The target is an HTH gntR-type domain-containing protein from Micromonosporaceae.

Target sequence: MAKSKTQSLIDDISTQIASGRLKPGDRLPSTAELREQYGVSITVVRNAVQWLKAKGLVEGLSGVGVFVVEHGEPPSS

Starting antibody Fv: VH: QVQLQQSGAELMKPGASVKISCKATGYDFVFSLLEWVKQRPGHGLEWIGEIEDENGETHYNEKFKGKATFTADKSSNTAYMQLSSLTSEDSAVYYCARNTEVDGKRQRYWGQGTSVTVSS VL: DIKMTQSPSSMYASLGERVTITCKASQDISNLLNWFQQKPGKSPKTLIYRTSNLADGVPSRFSGSGSGQDYSLTISSLEYEDMGIYYCLQAEYLPKTFGSGTKLEIK

Predicted complex (target, then binder):
Amino acid sequence: MAKSKTQSLIDDISTQIASGRLKPGDRLPSTAELREQYGVSITVVRNAVQWLKAKGLVEGLSGVGVFVVEHGEPPSS
Amino acid sequence: QVQLQQSGAELMKPGASVKISCKATGYDFVFSLLEWVKQRPGHGLEWIGEIEDENGETHYNEKFKGKATFTADKSSNTAYMQLSSLTSEDSAVYYCARNTEVDGKRQRYWGQGTSVTVSS
Amino acid sequence: DIKMTQSPSSMYASLGERVTITCKASQDISNLLNWFQQKPGKSPKTLIYRTSNLADGVPSRFSGSGSGQDYSLTISSLEYEDMGIYYCLQAEYLPKTFGSGTKLEIK
């Protein structure tokens, strides 16, 4: 069974975050770079990034880019 | 082996339409926009546009809007470009291309080209 | 549309020479610049993607560099098989746009 292109992009970026290849504070590749690198449409990129934001894995900084975040849970002792 | 197999050469009359196919074979890729490129004899390369076969999203170079129409059949891994109202300026070699991953590296693969000749 | 000014348009070089071809974009393209080689009667072949990444199967004598608006392709030691036409392609903005090409001939 083939995954959707959106799910495949999500999985690949999620794996890079989980493995530490993309570290907290790292900038994700731009929308244009993701389109070219993965060979997918802008809609696929937007949907994948929106999912990653919704899961708390990345956050957008207006005019700067999209960045990997640490999990947003409150600190524990 | 990844291959983009294009349909054969076409000899066309002015005013006609032609449909060029591009079929991906060799293995199943998840990541692949299909792009179309024009090369006239003695001229460089021109990007015509792209189609996302999963959702049908297209982007056309404005120079080719109304000239080129993209479609795709993802069940057969085949994309099509139709050129309408052919003139001698449409005589060219047309390439399809797509990014694909081979051995963990992403690179662009090109079809072998389809020659379209428009004669009076 | 982004203009890609490629130079030179043609050149002669000797075997073993270092060859450099340049592309200048009309605005910053954020390193989304690819290089292709085309031999007569053949499809284009990818040499370099994203400025400096060597495509699979491309000899290590090819390299790419640049940033912003200015990019170059270098062949460290020219070989006979390197004759052909070289194109750059920017992929930061749609429509994607090619340079006009550089015809490389060996003297």

Every structure and change in binding described here is predicted, not measured.

The first variant combines H:E52D and H:N99L (H: and L: mark the sequentially numbered heavy and light chains; target residues have no prefix). In CDR-H2, H:Glu52 forms a salt bridge with Lys5 and hydrogen-bonds to the Ser41 backbone, while H:Asn99 in CDR-H3 bonds to the Glu36 backbone. The variant is a better predicted binder and becomes the best design so far. H:Asp52 keeps the bridge and bonds to the Ser41 side chain, and H:Leu99 rests against Glu36 and Gly39. Either change could account for the gain.

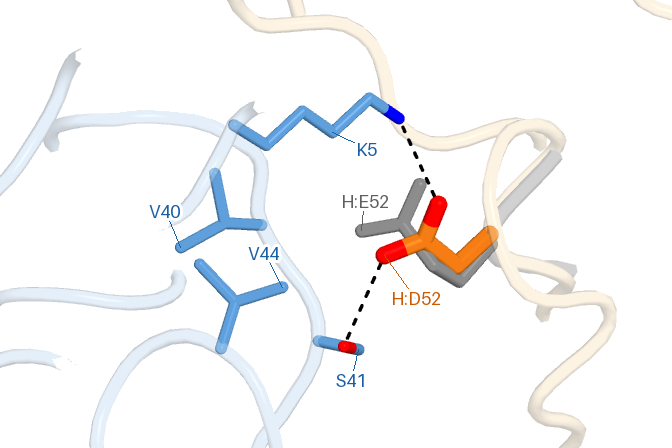
H:E52D beside Lys5 and Ser41, with the old side chain gray, the new one orange and target residues blue. Here and below, any dashes link polar atoms that lie close in one sampled model; the text goes by what most predictions agree on, which may be fewer bonds.

L:L33V shortens a CDR-L1 leucine that has no lasting contact with the target. Predicted binding is essentially unchanged, so leucine stays. Valine does not engage the target either, which probably explains the indifference.

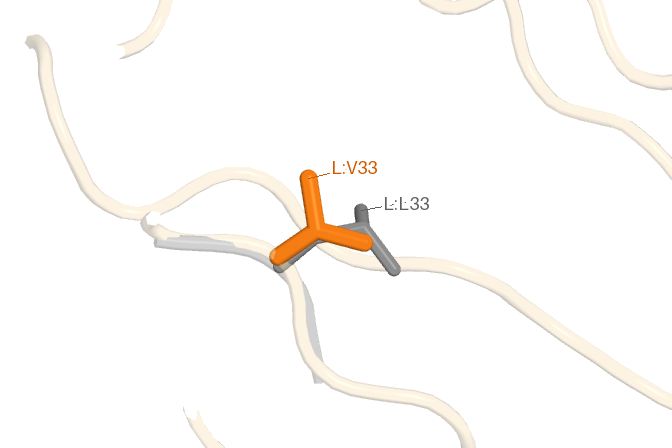
L:L33V, with no target residue near enough to draw.

Next door, L:L32I replaces a leucine lying against Ala32, Glu33 and Glu36 on a target helix. This variant is inferior by the score. Isoleucine touches the glutamates but loses Ala32, suggesting that a branch nearer the backbone fits this surface less well.

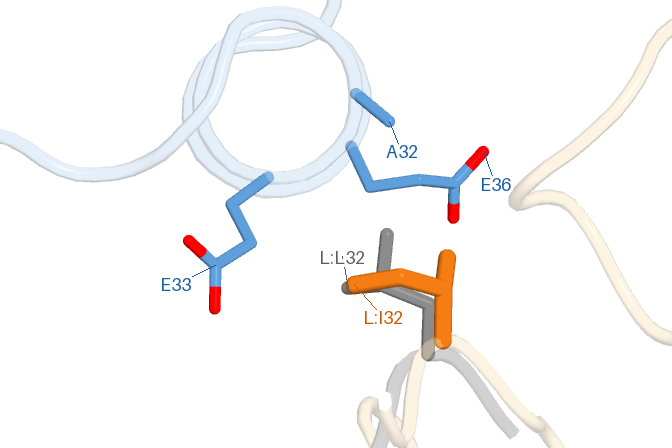
L:L32I beside Ala32, Glu33 and Glu36.

H:D52L and H:R108Q together remove the aspartate that holds Lys5 and Ser41 and a CDR-H3 arginine paired with Glu36. They are predicted to diminish binding sharply. No reliable model of the complex emerges. Lost salt bridges are a plausible cause, though the mutations cannot be judged separately.

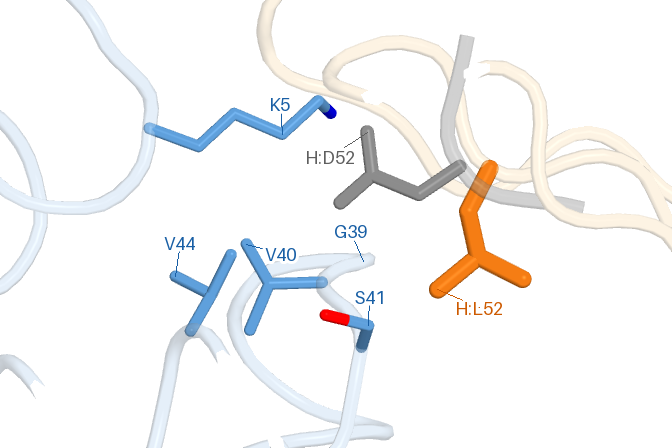
H:D52L near Lys5, Val40 and Ser41.

In CDR-H1, H:S32F replaces a serine whose backbone hydrogen-bonds to Lys5 and Gly39. The result is a poorer predicted binder. Phenylalanine only grazes those residues, and neighboring H:Phe31 loses Ser8 and Leu9, so the bulky ring may be displacing the loop.

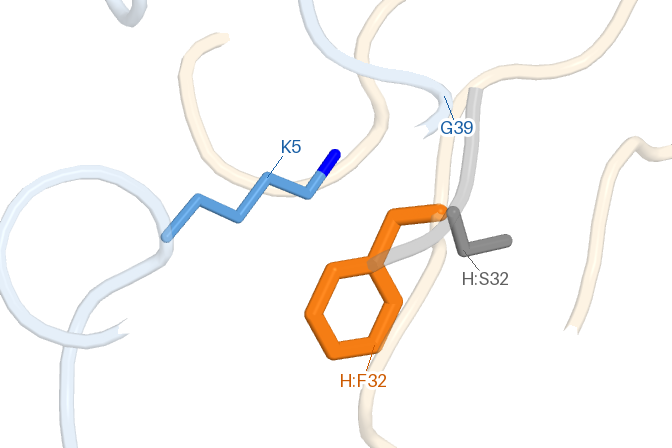
H:S32F beside Lys5 and Gly39.

H:E54L and H:H59R both alter CDR-H2, where H:Glu54 lies against Ser4 and Lys5 and bonds to the Lys5 backbone, and H:His59 brushes Ile42. By the score, this variant is far inferior. Its placement is uncertain, but removing an acid and adding a base may weaken the loop's attraction to the region around Lys5.

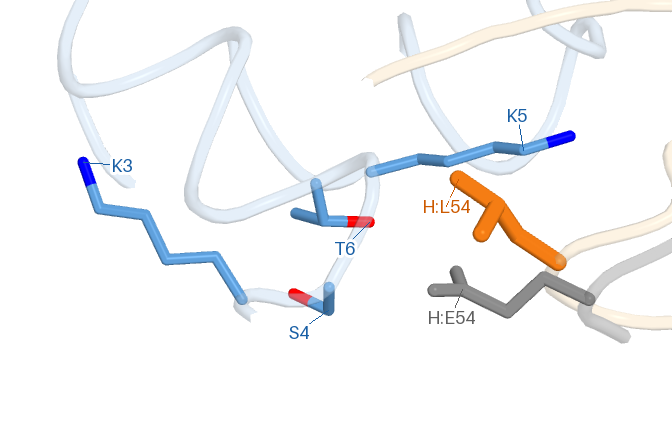
H:E54L near Ser4 and Lys5, with the variant laid onto the earlier design's pose.

H:D53K reverses the charge of another CDR-H2 residue salt-bridged to Lys5. Predicted binding falls steeply. The antibody cannot be placed with confidence, and repulsion between the new lysine and Lys5 is a likely reason.

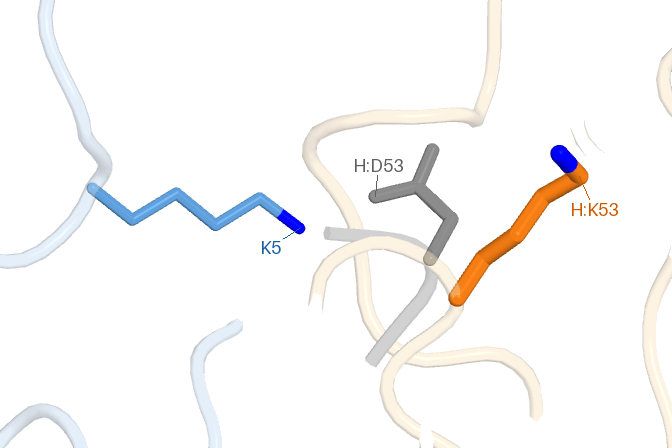
H:D53K beside Lys5.

L:L32H puts histidine in place of the leucine covering Ala32, Glu33 and Glu36. This makes a much poorer predicted binder, with no dependable binding geometry. Taken with the isoleucine result, it suggests that both leucine's shape and its nonpolar character suit the site.

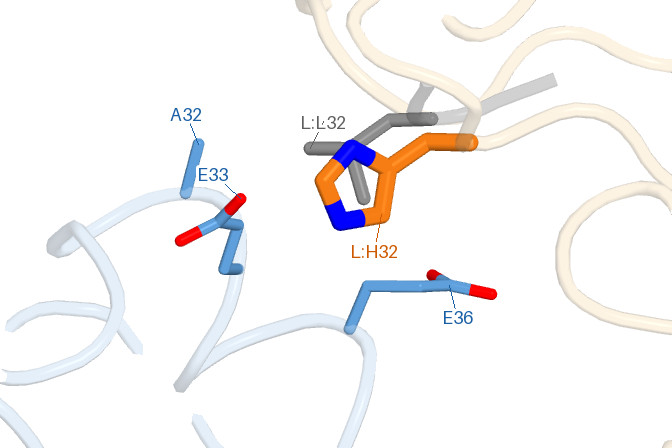
L:L32H beside Ala32, Glu33 and Glu36.

With H:D52M, the aspartate contacting Lys5 and Ser41 becomes a flexible, nonpolar residue. The mutation is predicted to diminish binding greatly. The modelled complex is too uncertain to read, but methionine can neither form the salt bridge nor readily replace the hydrogen bond.

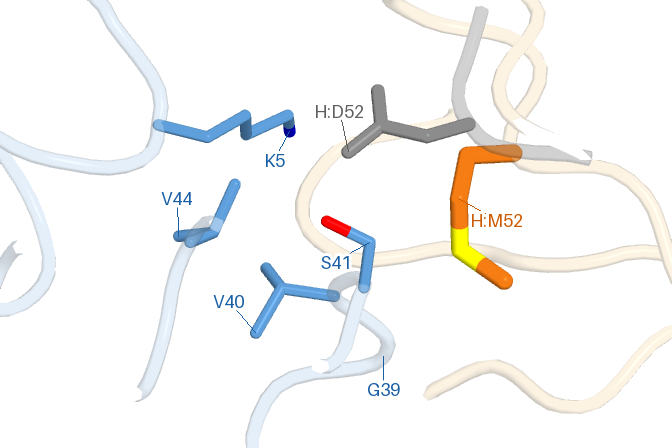
H:D52M near Lys5, Val40 and Ser41.

H:F31V and H:S32Y change adjacent CDR-H1 residues: H:Phe31 nestles among Ser8, Leu9, Tyr38 and Val40, and H:Ser32 bonds through its backbone to Lys5 and Gly39. The pair is inferior by the score. Valine makes only a backbone bond to Lys5, while tyrosine leans on Tyr38 and Gly39. The new ring apparently does not make up for the lost contacts.

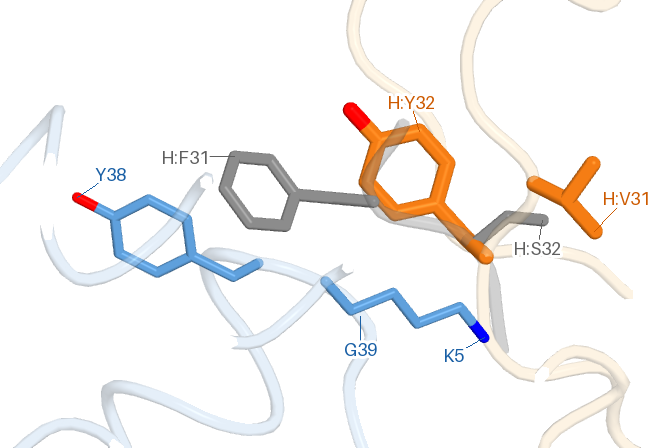
H:F31V and H:S32Y near Lys5, Tyr38 and Gly39, with the old binder laid onto the new pose.

The next variant carries H:L33I and H:R106W. H:Leu33 in CDR-H1 shares a backbone hydrogen bond with Gly39 and covers Gly39 through Ser41, and H:Arg106 in CDR-H3 touches Tyr38. A poorer predicted binder results. Isoleucine preserves leucine's contacts and tryptophan reaches both Gln37 and Tyr38, so the contacts do not explain the decline.

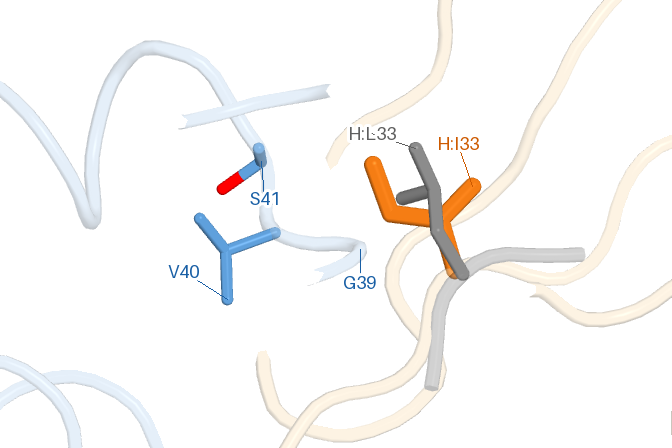
H:L33I beside Gly39, Val40 and Ser41.

H:S32V and H:D53I put branched, nonpolar residues in place of the serine bonded to Lys5 and Gly39 and an aspartate paired with Lys5. Binding is predicted to drop substantially, and no trustworthy arrangement is found. The lost charge, crowding in CDR-H1, or both could be responsible.

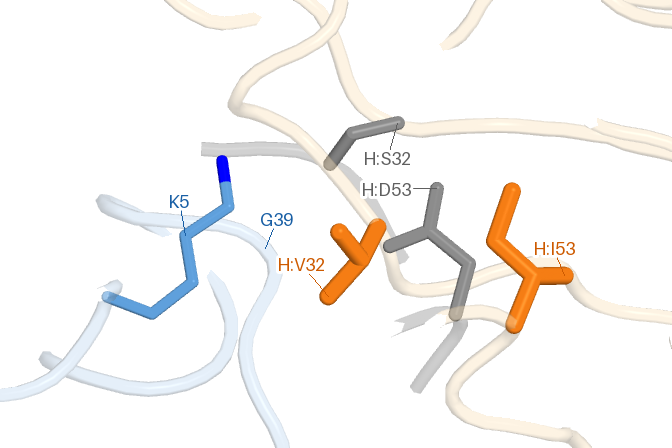
H:S32V and H:D53I near Lys5 and Gly39.

H:D52N turns the aspartate holding Lys5 and Ser41 into a neutral amide of similar size. The variant is far inferior by the score, and its position on the target is unresolved. Since glutamate also supports the modelled interface, whereas asparagine and methionine do not, negative charge seems to be the main requirement here.

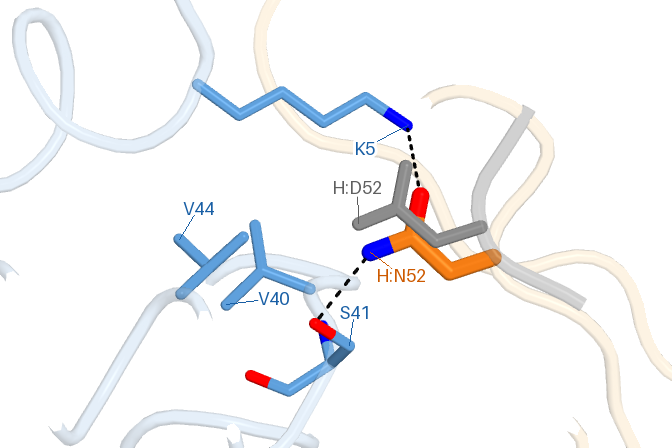
H:D52N beside Lys5 and Ser41.

H:E101Y and H:D103N replace CDR-H3 acids that make no consistent contact with the target. Together they are predicted to boost binding greatly, giving a new best design so far. H:Tyr101 settles against Gln37 and Tyr38, H:Arg106 shifts from Tyr38 to Gln37, and H:Asn103 remains unengaged. The added aromatic contact may help, as may carrying less negative charge toward the helix bearing Glu33 and Glu36, but neither mutation is tested alone.

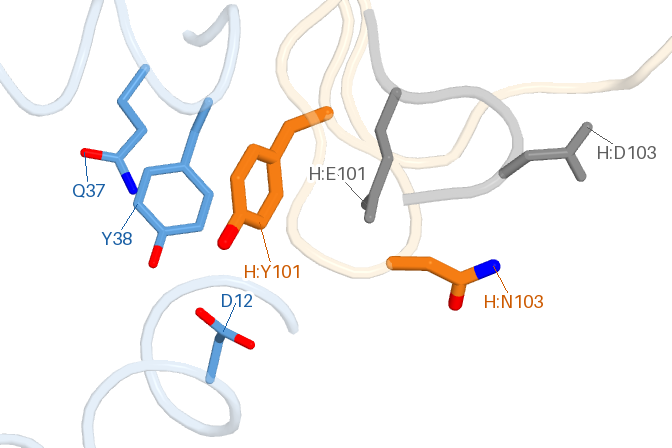
H:E101Y and H:D103N with Asp12, Gln37 and Tyr38.

On this new background, H:S32I and H:L33F enlarge residues whose backbones both bond to Gly39; the serine also bonds to Lys5, and the leucine touches Val40. The variant is a far poorer predicted binder. It yields no convincing complex, perhaps because the larger side chains keep the antibody and target backbones apart.

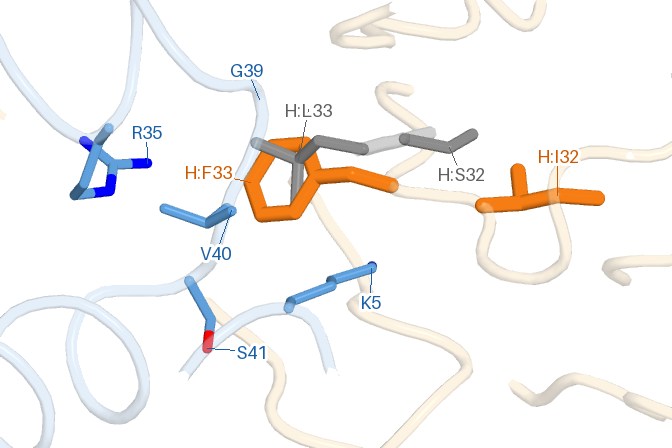
H:S32I and H:L33F near Lys5, Gly39 and Val40.

H:E57N shortens and neutralizes a CDR-H2 glutamate that hydrogen-bonds to Ser41 and to the side chain and backbone of Thr43. It is predicted to diminish binding markedly. Asparagine retains only a bond to Thr43, and H:Ser32 loses its backbone bond to Gly39. Glutamate's reach and its carboxylate, a strong hydrogen-bond acceptor, probably hold this network together.

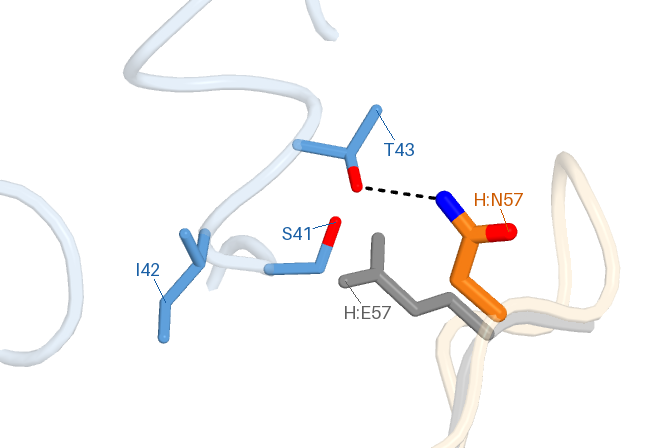
H:E57N beside Ser41, Ile42 and Thr43.

H:R106T replaces an arginine that, in the best design so far, lies against Gln37 and engages Glu36 through a salt bridge and a bond to its backbone. The variant is superior by the score and is carried forward. Threonine touches Gln37 and bonds to its backbone, while L:Asn34 gains a bond to Glu36 and L:Arg50 meets Gln37. The smaller residue may give the light chain room to approach.

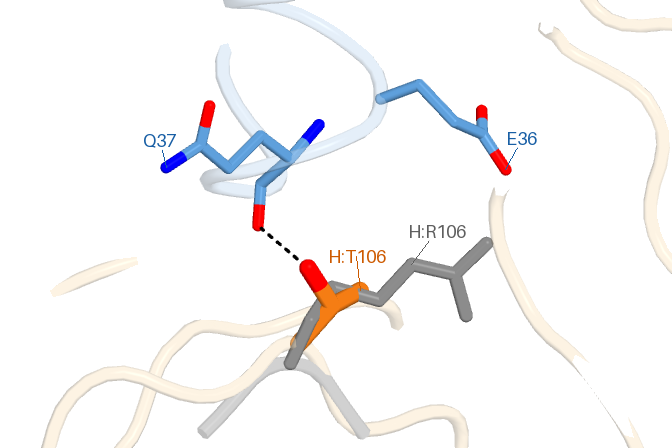
H:R106T beside Glu36 and Gln37.

H:D53N neutralizes an aspartate salt-bridged to Lys5 while keeping its size. This is a poorer predicted binder, so aspartate stays. Asparagine makes no lasting target contact, which, like the lysine result at this position, points to a need for negative charge.

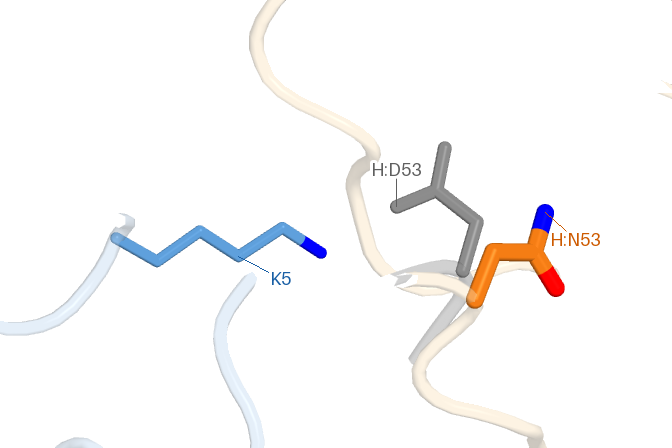
H:D53N beside Lys5.

The best design overall carries H:E52D, H:N99L, H:E101Y, H:D103N and H:R106T. It is a far better predicted binder than the starting antibody, and its interface is modelled with confidence.

Final design: VH: QVQLQQSGAELMKPGASVKISCKATGYDFVFSLLEWVKQRPGHGLEWIGEIDDENGETHYNEKFKGKATFTADKSSNTAYMQLSSLTSEDSAVYYCARLTYVNGKTQRYWGQGTSVTVSS VL: DIKMTQSPSSMYASLGERVTITCKASQDISNLLNWFQQKPGKSPKTLIYRTSNLADGVPSRFSGSGSGQDYSLTISSLEYEDMGIYYCLQAEYLPKTFGSGTKLEIK

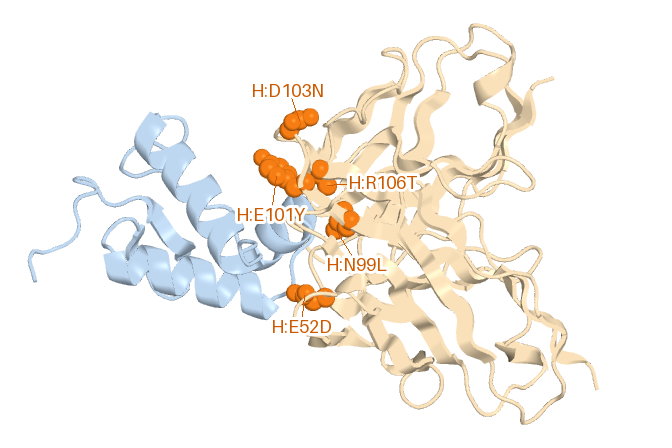
The final complex, with the target pale blue, the antibody pale orange and the side chains that differ from the start as orange spheres.

Against this target, the predictions favor an acidic CDR-H2: H:Asp52 and H:Asp53 pair with Lys5, H:Glu54 bonds to its backbone, and H:Glu57 reaches Ser41 and Thr43. In CDR-H1, they favor aromatic H:Phe31 against Leu9, Tyr38 and Val40, followed by small H:Ser32 and aliphatic H:Leu33, whose backbones meet Gly39.

Along the target's stretch from Ala32 to Gly39, the preferred design offers nonpolar L:Leu32 and H:Leu99, aromatic H:Tyr101 and compact, polar H:Thr106, with neutral H:Asn103 in the same CDR-H3 loop. H:Arg108 and L:Lys96 complement Glu36, and H:Glu50 complements Arg35, although none of these salt bridges is tested alone. The predictions argue against neutralizing or reversing the CDR-H2 acids, adding bulk at H:Ser32, or reshaping L:Leu32, even with substitutions that look conservative.